Researcher: The target is general stress protein 13 from Bacillales, possibly one domain of it: MSEYKVGDVVTGKVTGIQAYGAFVALDEHTQGLVHISEITHGFVKDIHDFLELEQEVKVRILDIDSEANKISLSIRATEENNHTTSKRNQHAMMEKKIMVSIH

The starting nanobody, numbered sequentially along its chain, is: QVQLQESGGGLVQAGGSLRLSCVASGRSISDDYNVWFRQAPGKERKFVAAIEGGETDYAESVKGRFTISRDNAKNTVHLQMNSLKPEDTAVYYCHSFDDKYRDQYWGKGTQVTVSS

Computed backbone of the complex, before any changes:
Amino acid sequence: MSEYKVGDVVTGKVTGIQAYGAFVALDEHTQGLVHISEITHGFVKDIHDFLELEQEVKVRILDIDSEANKISLSIRATEENNHTTSKRNQHAMMEKKIMVSIH
Amino acid sequence: QVQLQESGGGLVQAGGSLRLSCVASGRSISDDYNVWFRQAPGKERKFVAAIEGGETDYAESVKGRFTISRDNAKNTVHLQMNSLKPEDTAVYYCHSFDDKYRDQYWGKGTQVTVSS
Repeated sequence: MSEYKVGDVVTGKVTGIQAYGAFVALDEHTQGLVHISEITHGFVKDIHDFLELEQEVKVRILDIDSEANKISLSIRATEENNHTTSKRNQHAMMEKKIMVSIH
Repeated sequence: QVQLQESGGGLVQAGGSLRLSCVASGRSISDDYNVWFRQAPGKERKFVAAIEGGETDYAESVKGRFTISRDNAKNTVHLQMNSLKPEDTAVYYCHSFDDKYRDQYWGKGTQVTVSS
């Protein structure tokens, strides 16, 4: 298995969808969760508007808890302006546009 | 131990109102991504409303009728439900997502039944 690190950006495949988030396989043995708060910078009212089973998605690893076997992932953190911490309104509009094009 | 406890559900006539509360204990939820979901019998759990910071959003089917709010001093999230319809009948679940530790918390749900 590769050693994944927080901050890594990898391509994974959606293997499960729930109202609260999506399970994404990073490889044959490694899976993480993208919570609905990490799909886009806006609210996710219906996850099926954004994701479907077997979809390939680019994700950033936010946290790895080896004892709990949990990996937290983010789609929105793979957008070009995701390194800013600003809550400016123009970012929300640009992030929606960028999110659509990344898929 | 972190717990979310919903209250305020019950039986109400169509057109009526209910106010749901979700009291958190064991940690503060003021910085969390808080969501109400609902699940009707035999259906998938569905998004109802969310609040994060000062921003809110709603499922289209409840917009204008439901209001989510948070009282940080009481560590409580509310869902004010007005103009209730039979299709609002469901178990309502409080959900809190901890952005700092990436943990999810769920209440056990509260039943809302709207009679015609």

Modeller: All structures and binding effects here are computed, and would need experiments to confirm them.

Researcher: Does A50L with F97I strengthen the nanobody's hold on the target?

Modeller: No, predicted binding gets far weaker. In the starting design, A50 in CDR2 lies against target F43, and F97 in CDR3 meets target H35. The variant has no reliable pose. Leucine may crowd a tight spot, and isoleucine may miss the contact between rings, but their effects can't be separated. The starting design remains the incumbent.

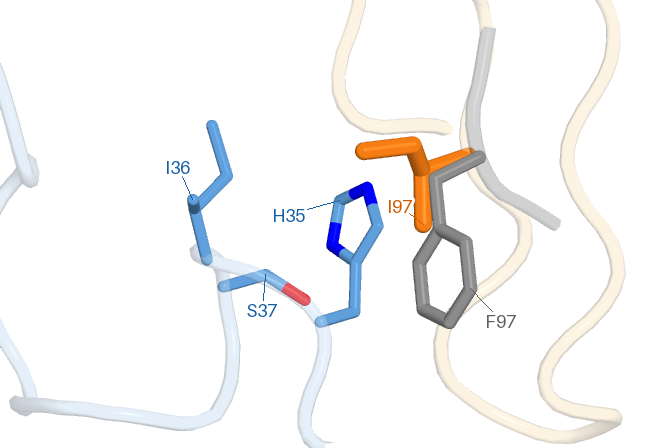
F97I is overlaid on the earlier pose, with the old side chain gray, the new one orange, and target H35, I36 and S37 blue. Throughout, dashed lines are the polar contacts of just the one model drawn; the discussion ignores those that don't recur across predictions.

Researcher: Should I expect Y33D with F97L to leave binding intact, or change it?

Modeller: Change it, much for the worse in the prediction. Y33 in CDR1 spans target H35, I36, S37 and F43, a patch that a short, charged aspartate would probably cover poorly. F97L also removes a ring from beside target H35. No dependable pose emerges, and neither mutation is kept.

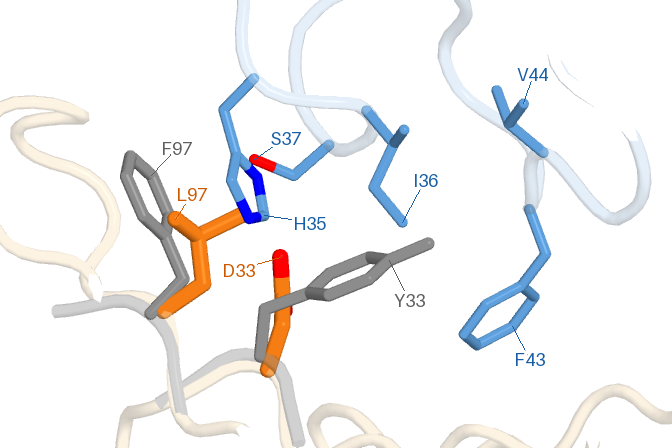
Y33D and F97L are overlaid on the earlier pose near target H35, I36, S37 and F43.

Researcher: Would F97Y alone be a gain or a loss for binding?

Modeller: A predicted gain. Tyrosine keeps the ring against target H35, extends to S37 and E38, and hydrogen bonds to E38. The binder's H95 now also rests against target H35. The added hydroxyl likely lets one side chain serve both the histidine and the nearby carboxylate. This variant becomes the incumbent.

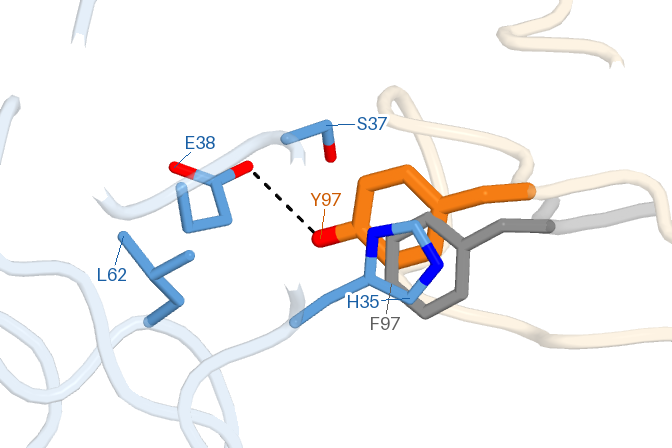
F97Y is shown with target H35, S37, E38 and L62.

Researcher: Does Y97S with D99S tighten binding?

Modeller: No, modelled binding is far weaker, so the incumbent stands. D99 in CDR3 only grazes target E38 and R76, whereas Y97 supplies both ring packing and a hydrogen bond. The variant can't be placed with confidence. Serine is probably too short to substitute for tyrosine despite its hydroxyl, though D99S may contribute.

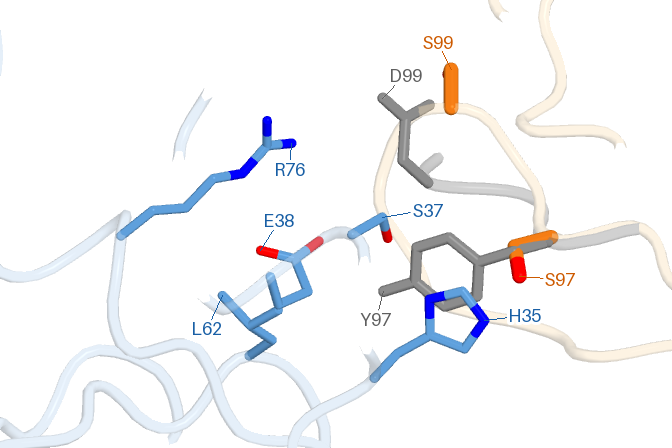
Y97S and D99S are overlaid on the earlier pose near target H35, E38 and R76.

Researcher: Should I expect I51W with R102L to preserve binding or alter it?

Modeller: Alter it, for the worse by prediction. In the incumbent, R102 in CDR3 forms a salt bridge with target E38 and lies along L62, D63 and S72. The variant adopts a different pose, where leucine merely brushes target H35. In CDR2, I51 hardly reaches target F43, and tryptophan finds no steady contact. Losing the arginine's contacts may matter, as may the added bulk. Both mutations are dropped.

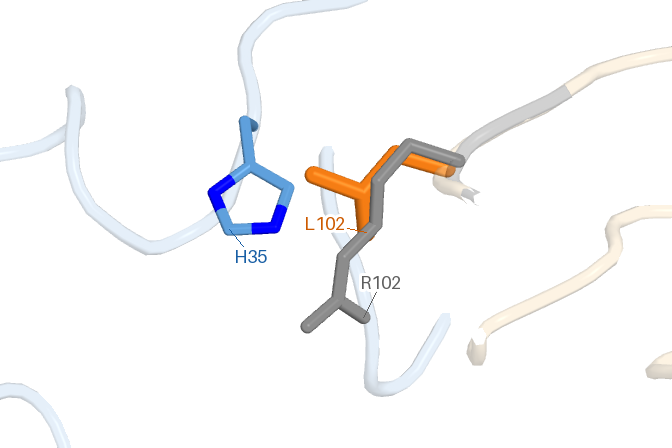
R102L is shown near target H35, with the old binder laid onto the new pose.

Researcher: Would T56D with R102I be a gain or a loss?

Modeller: A large predicted loss, with no trustworthy pose, so the incumbent stays. Isoleucine cannot reproduce the arginine's salt bridge to target E38. T56 in CDR2 only skims target F43, but aspartate adds negative charge to an already acidic loop. Either could be responsible.

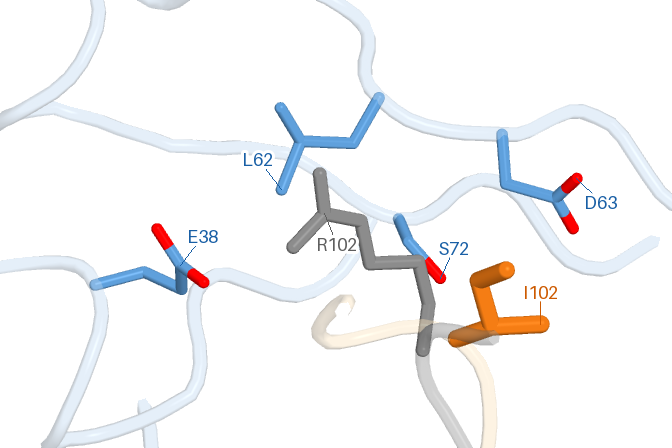
R102I is overlaid on the earlier pose near target E38, L62, D63 and S72.

Researcher: Does Y33F with D103F strengthen the hold?

Modeller: No, computed binding gets far weaker, and neither is kept. The incumbent's Y33 sits against target I36, S37 and F43, while D103 in CDR3 has only marginal contact with target K70. The variant strips a hydroxyl from one and the charge from the other. Without a reliable pose, the contacts don't explain so large a drop.

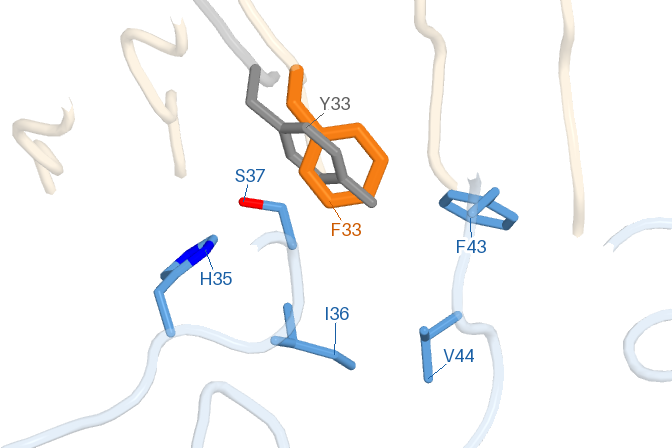
Y33F is shown with target H35, I36, S37 and F43.

Researcher: Should I expect Y97N to leave binding as it is, or change it?

Modeller: Change it, much for the worse in the model. Asparagine can form hydrogen bonds, but it probably lacks the reach to target E38 and the broad face that tyrosine presents to H35. No convincing pose remains. This single mutation suggests that polarity alone is insufficient here, and Y97 stays.

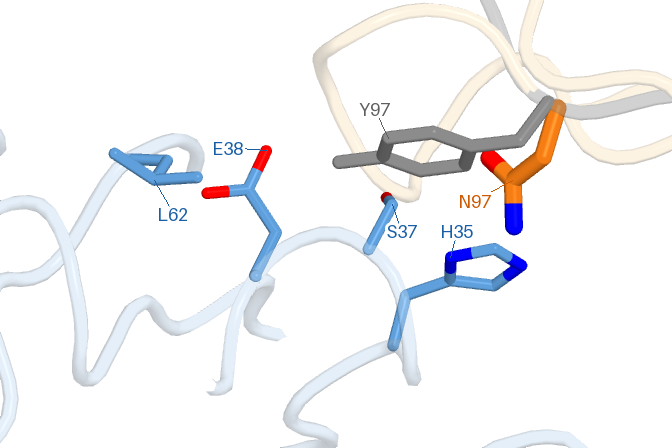
Y97N is overlaid on the earlier pose near target H35, S37 and E38.

Researcher: Would H95E with Y97H help or hurt binding?

Modeller: Hurt it badly, by prediction. The incumbent's H95 and Y97, both in CDR3, press on target H35, and H95 also hydrogen bonds to it. Glutamate removes one ring and histidine shrinks the other, plausibly undoing that arrangement. The pose is uncertain, and the pair is discarded.

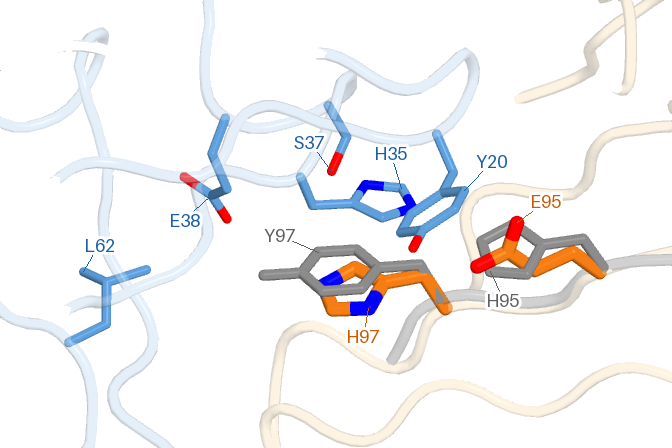
H95E and Y97H are overlaid on the earlier pose near target Y20, H35 and E38.

Researcher: Does Y97H with R102P improve the grip?

Modeller: No, predicted binding is far weaker, with no settled pose. The mutations replace both the tyrosine that hydrogen bonds to target E38 and the arginine that pairs with its charge. Proline may also distort the CDR3 backbone. The incumbent is unchanged.

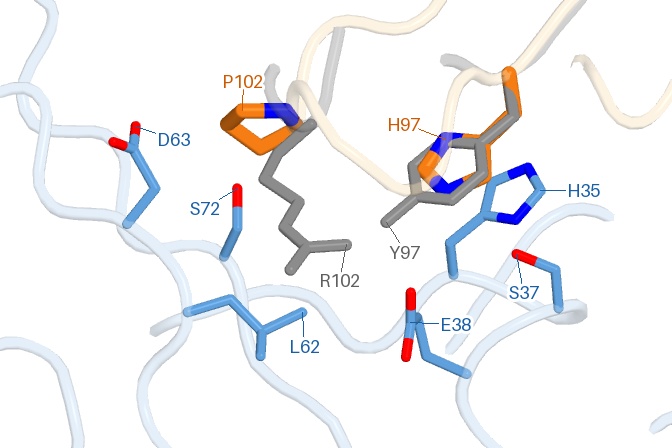
Y97H and R102P are overlaid on the earlier pose near target H35, E38, L62, D63 and S72.

Researcher: Should I expect Y33F with A50H to leave binding intact, or change it?

Modeller: Change it, for the worse as modelled. Both original residues touch target F43, but the variant sits differently: F33 meets target A19 and Y20, and H50 contacts and hydrogen bonds to target Q18. Histidine may be too large for the space alanine occupies, although the missing hydroxyl could matter too. Neither is carried forward.

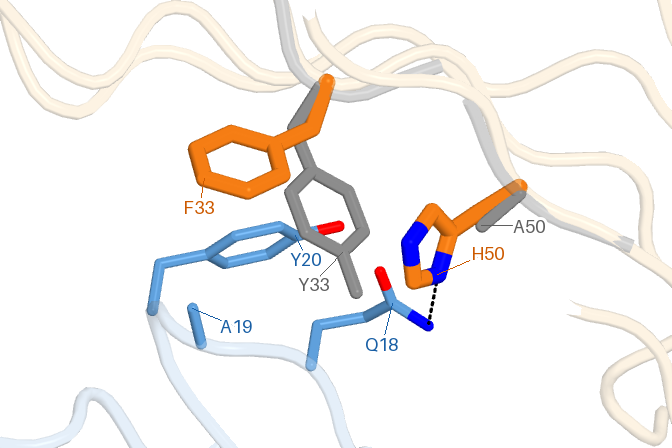
Y33F and A50H are shown near target Q18, A19 and Y20, with the old binder laid onto the new pose.

Researcher: Would D57E with Y97F be a gain or a loss?

Modeller: A predicted loss, so the incumbent holds. In CDR2, E57 still touches target F43 and K45 but loses the aspartate's salt bridge to K45, suggesting that length matters as well as charge. F97 keeps target H35 but gives up S37 and E38, including the hydrogen bond, and the binder's H95 loses its packing against target H35.

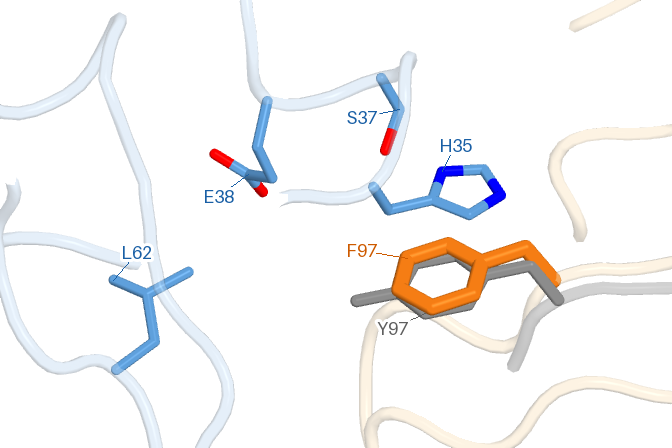
Y97F is shown with target H35, S37, E38 and L62.

Researcher: Does Y97D strengthen binding?

Modeller: No, it is predicted to be far weaker. Aspartate still touches target H35 but loses S37 and E38, and the binder's R102 slips off target D63. A negative charge near target E38 is probably repelled where tyrosine offers a hydrogen bond. Y97 is retained.

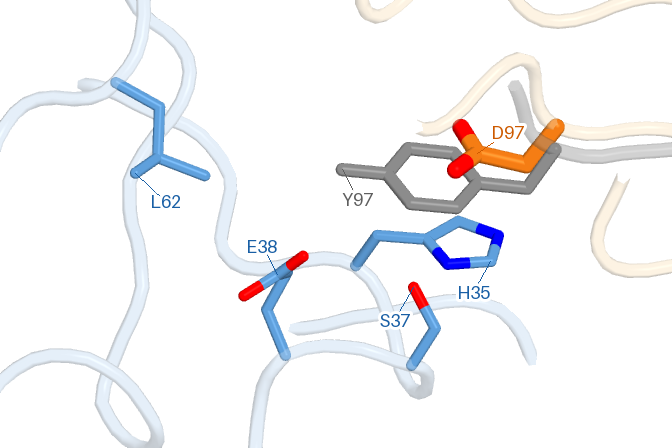
Y97D is shown with target H35, S37, E38 and L62.

Researcher: Should I expect Y33R with I51L to preserve binding or shift it?

Modeller: Shift it, sharply for the worse in the prediction, and both are set aside. I51L is a mild change at a residue that scarcely meets target F43. I therefore suspect Y33R, which swaps the ring against target I36, S37 and F43 for a flexible, charged chain. The mutation isn't isolated, though, and there is no reliable pose to inspect.

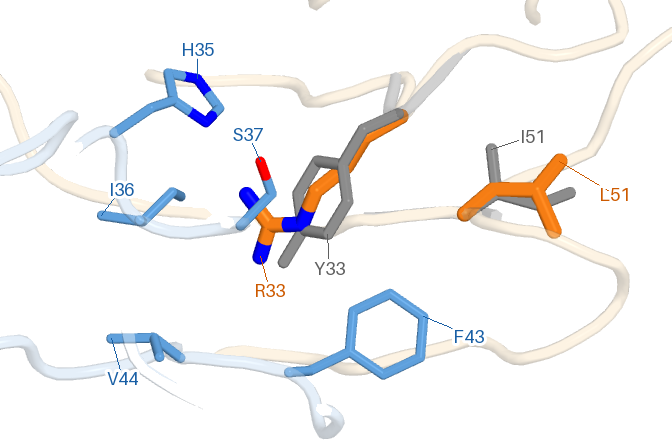
Y33R and I51L are overlaid on the earlier pose near target I36, S37 and F43.

Researcher: Would E55R with R102H be a gain or a loss?

Modeller: A computed gain, and both join the incumbent. In CDR2, R55 lies against target F43 as the glutamate does. H102 gives up the salt bridge to target E38, keeps L62 and D63, and makes a backbone hydrogen bond with S72. That salt bridge is evidently dispensable in this variant. Histidine may fit this edge better, or R55 may ease repulsion within the acidic CDR2, but neither can be credited alone.

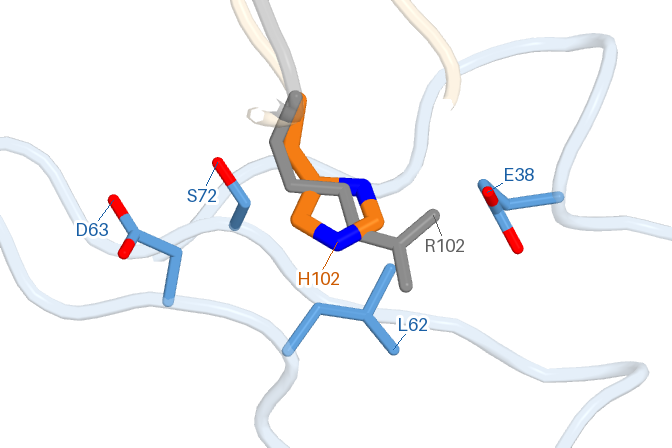
R102H is shown with target E38, L62, D63 and S72.

Researcher: Does E52R with Y97F make the nanobody hold on more firmly?

Modeller: No, modelled binding gets far weaker, and the incumbent stays. Y97F removes the hydroxyl that bonds to target E38. E52R reverses a charge in CDR2 beside target F43 and might repel the binder's own R55. The pose is too uncertain to confirm either explanation.

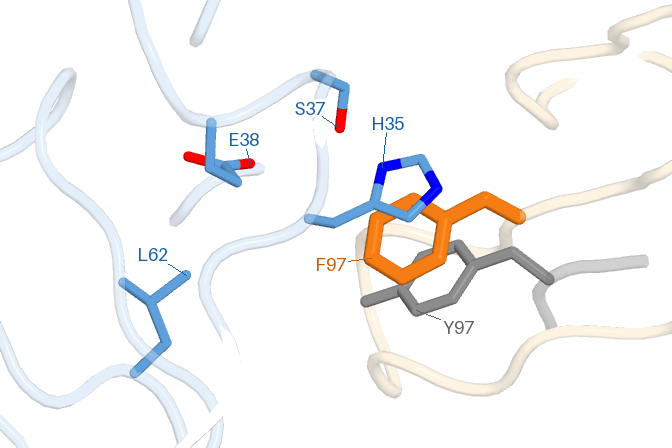
Y97F is shown beside target H35, S37 and E38.

Researcher: Should I expect E52D with Q104M to leave binding intact, or change it?

Modeller: Change it, for the better by prediction. D52 keeps the charge and the contact with target F43 on a shorter side chain. In CDR3, the incumbent's Q104 rests on target H35, while methionine reaches target Y20 and L33 as well. A flexible, nonpolar chain plausibly suits that patch, though E52D may share the credit. This becomes the incumbent.

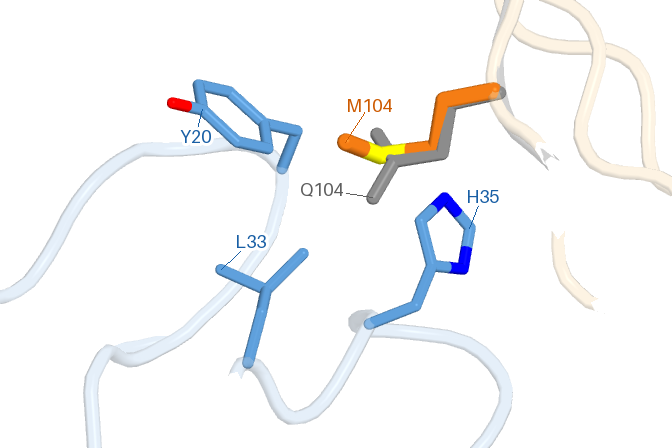
Q104M is shown near target Y20, L33 and H35, with the old binder laid onto the new pose.

Researcher: Would Y33Q with D57N be a gain or a loss?

Modeller: A large predicted loss, so neither is kept. Q33 only brushes target H35, S37 and F43, and loses I36. Neutral N57 keeps target F43 but loses K45, salt bridge included. The pose shifts, taking the binder's D52 and R55 off target F43 and ending H95's packing on target H35. The binder's F47 now meets target F43, and its Y58 makes a backbone hydrogen bond with target K45, but these apparently don't compensate.

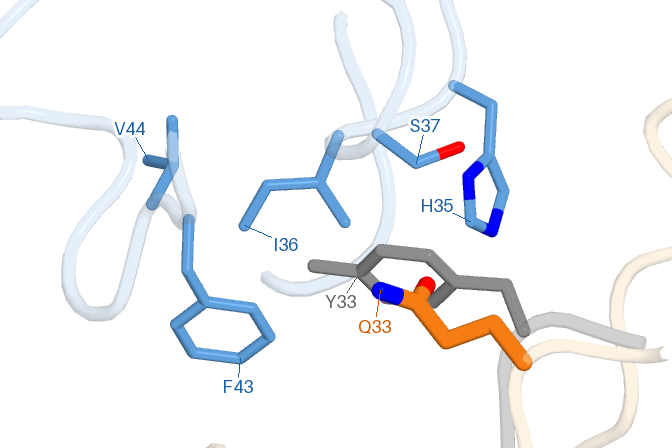
Y33Q is shown with target H35, I36, S37 and F43.

Researcher: Which design is best overall?

Modeller: The one carrying E52D, E55R, F97Y, R102H and Q104M, which has a confidently modelled interface and is predicted to bind far better than the start: QVQLQESGGGLVQAGGSLRLSCVASGRSISDDYNVWFRQAPGKERKFVAAIDGGRTDYAESVKGRFTISRDNAKNTVHLQMNSLKPEDTAVYYCHSYDDKYHDMYWGKGTQVTVSS

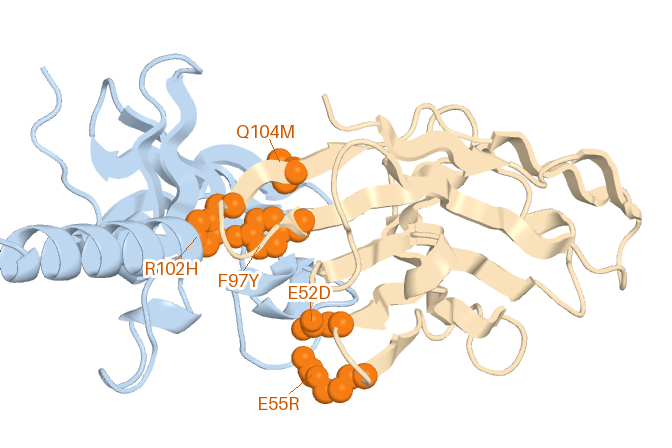
The final complex shows the target in pale blue and the binder in pale orange, with side chains that differ from the start as orange spheres.

Researcher: What does this target want from a binder?

Modeller: The predictions favor rings around target H35, supplied by the binder's Y33, H95 and Y97. The clearest case is tyrosine at 97, which also hydrogen bonds to target E38 and outperforms phenylalanine, asparagine and aspartate in single mutations. Every variant replacing Y33 or H95 fares worse, though each carries a second mutation.

Around target F43 and K45, the favored CDR2 has a small alanine at 50, aspartate at 52, arginine at 55 and a salt-bridging aspartate at 57. The favored CDR3 has histidine at 102 against target L62 and S72, aspartate at 103 paired with target K70, and nonpolar methionine at 104 against target Y20, L33 and H35. These preferences all rest on paired mutations. The framework contributes too, although it is untested: F37 and W106 meet target Y20, F47 meets target I36 and K45, and E60 forms a salt bridge with that lysine.

The predictions argue against short or acidic residues at 97 and, more tentatively, against losing the tyrosine at 33, adding bulk at 50, lengthening or neutralizing the aspartate at 57, and placing leucine, isoleucine or proline at 102.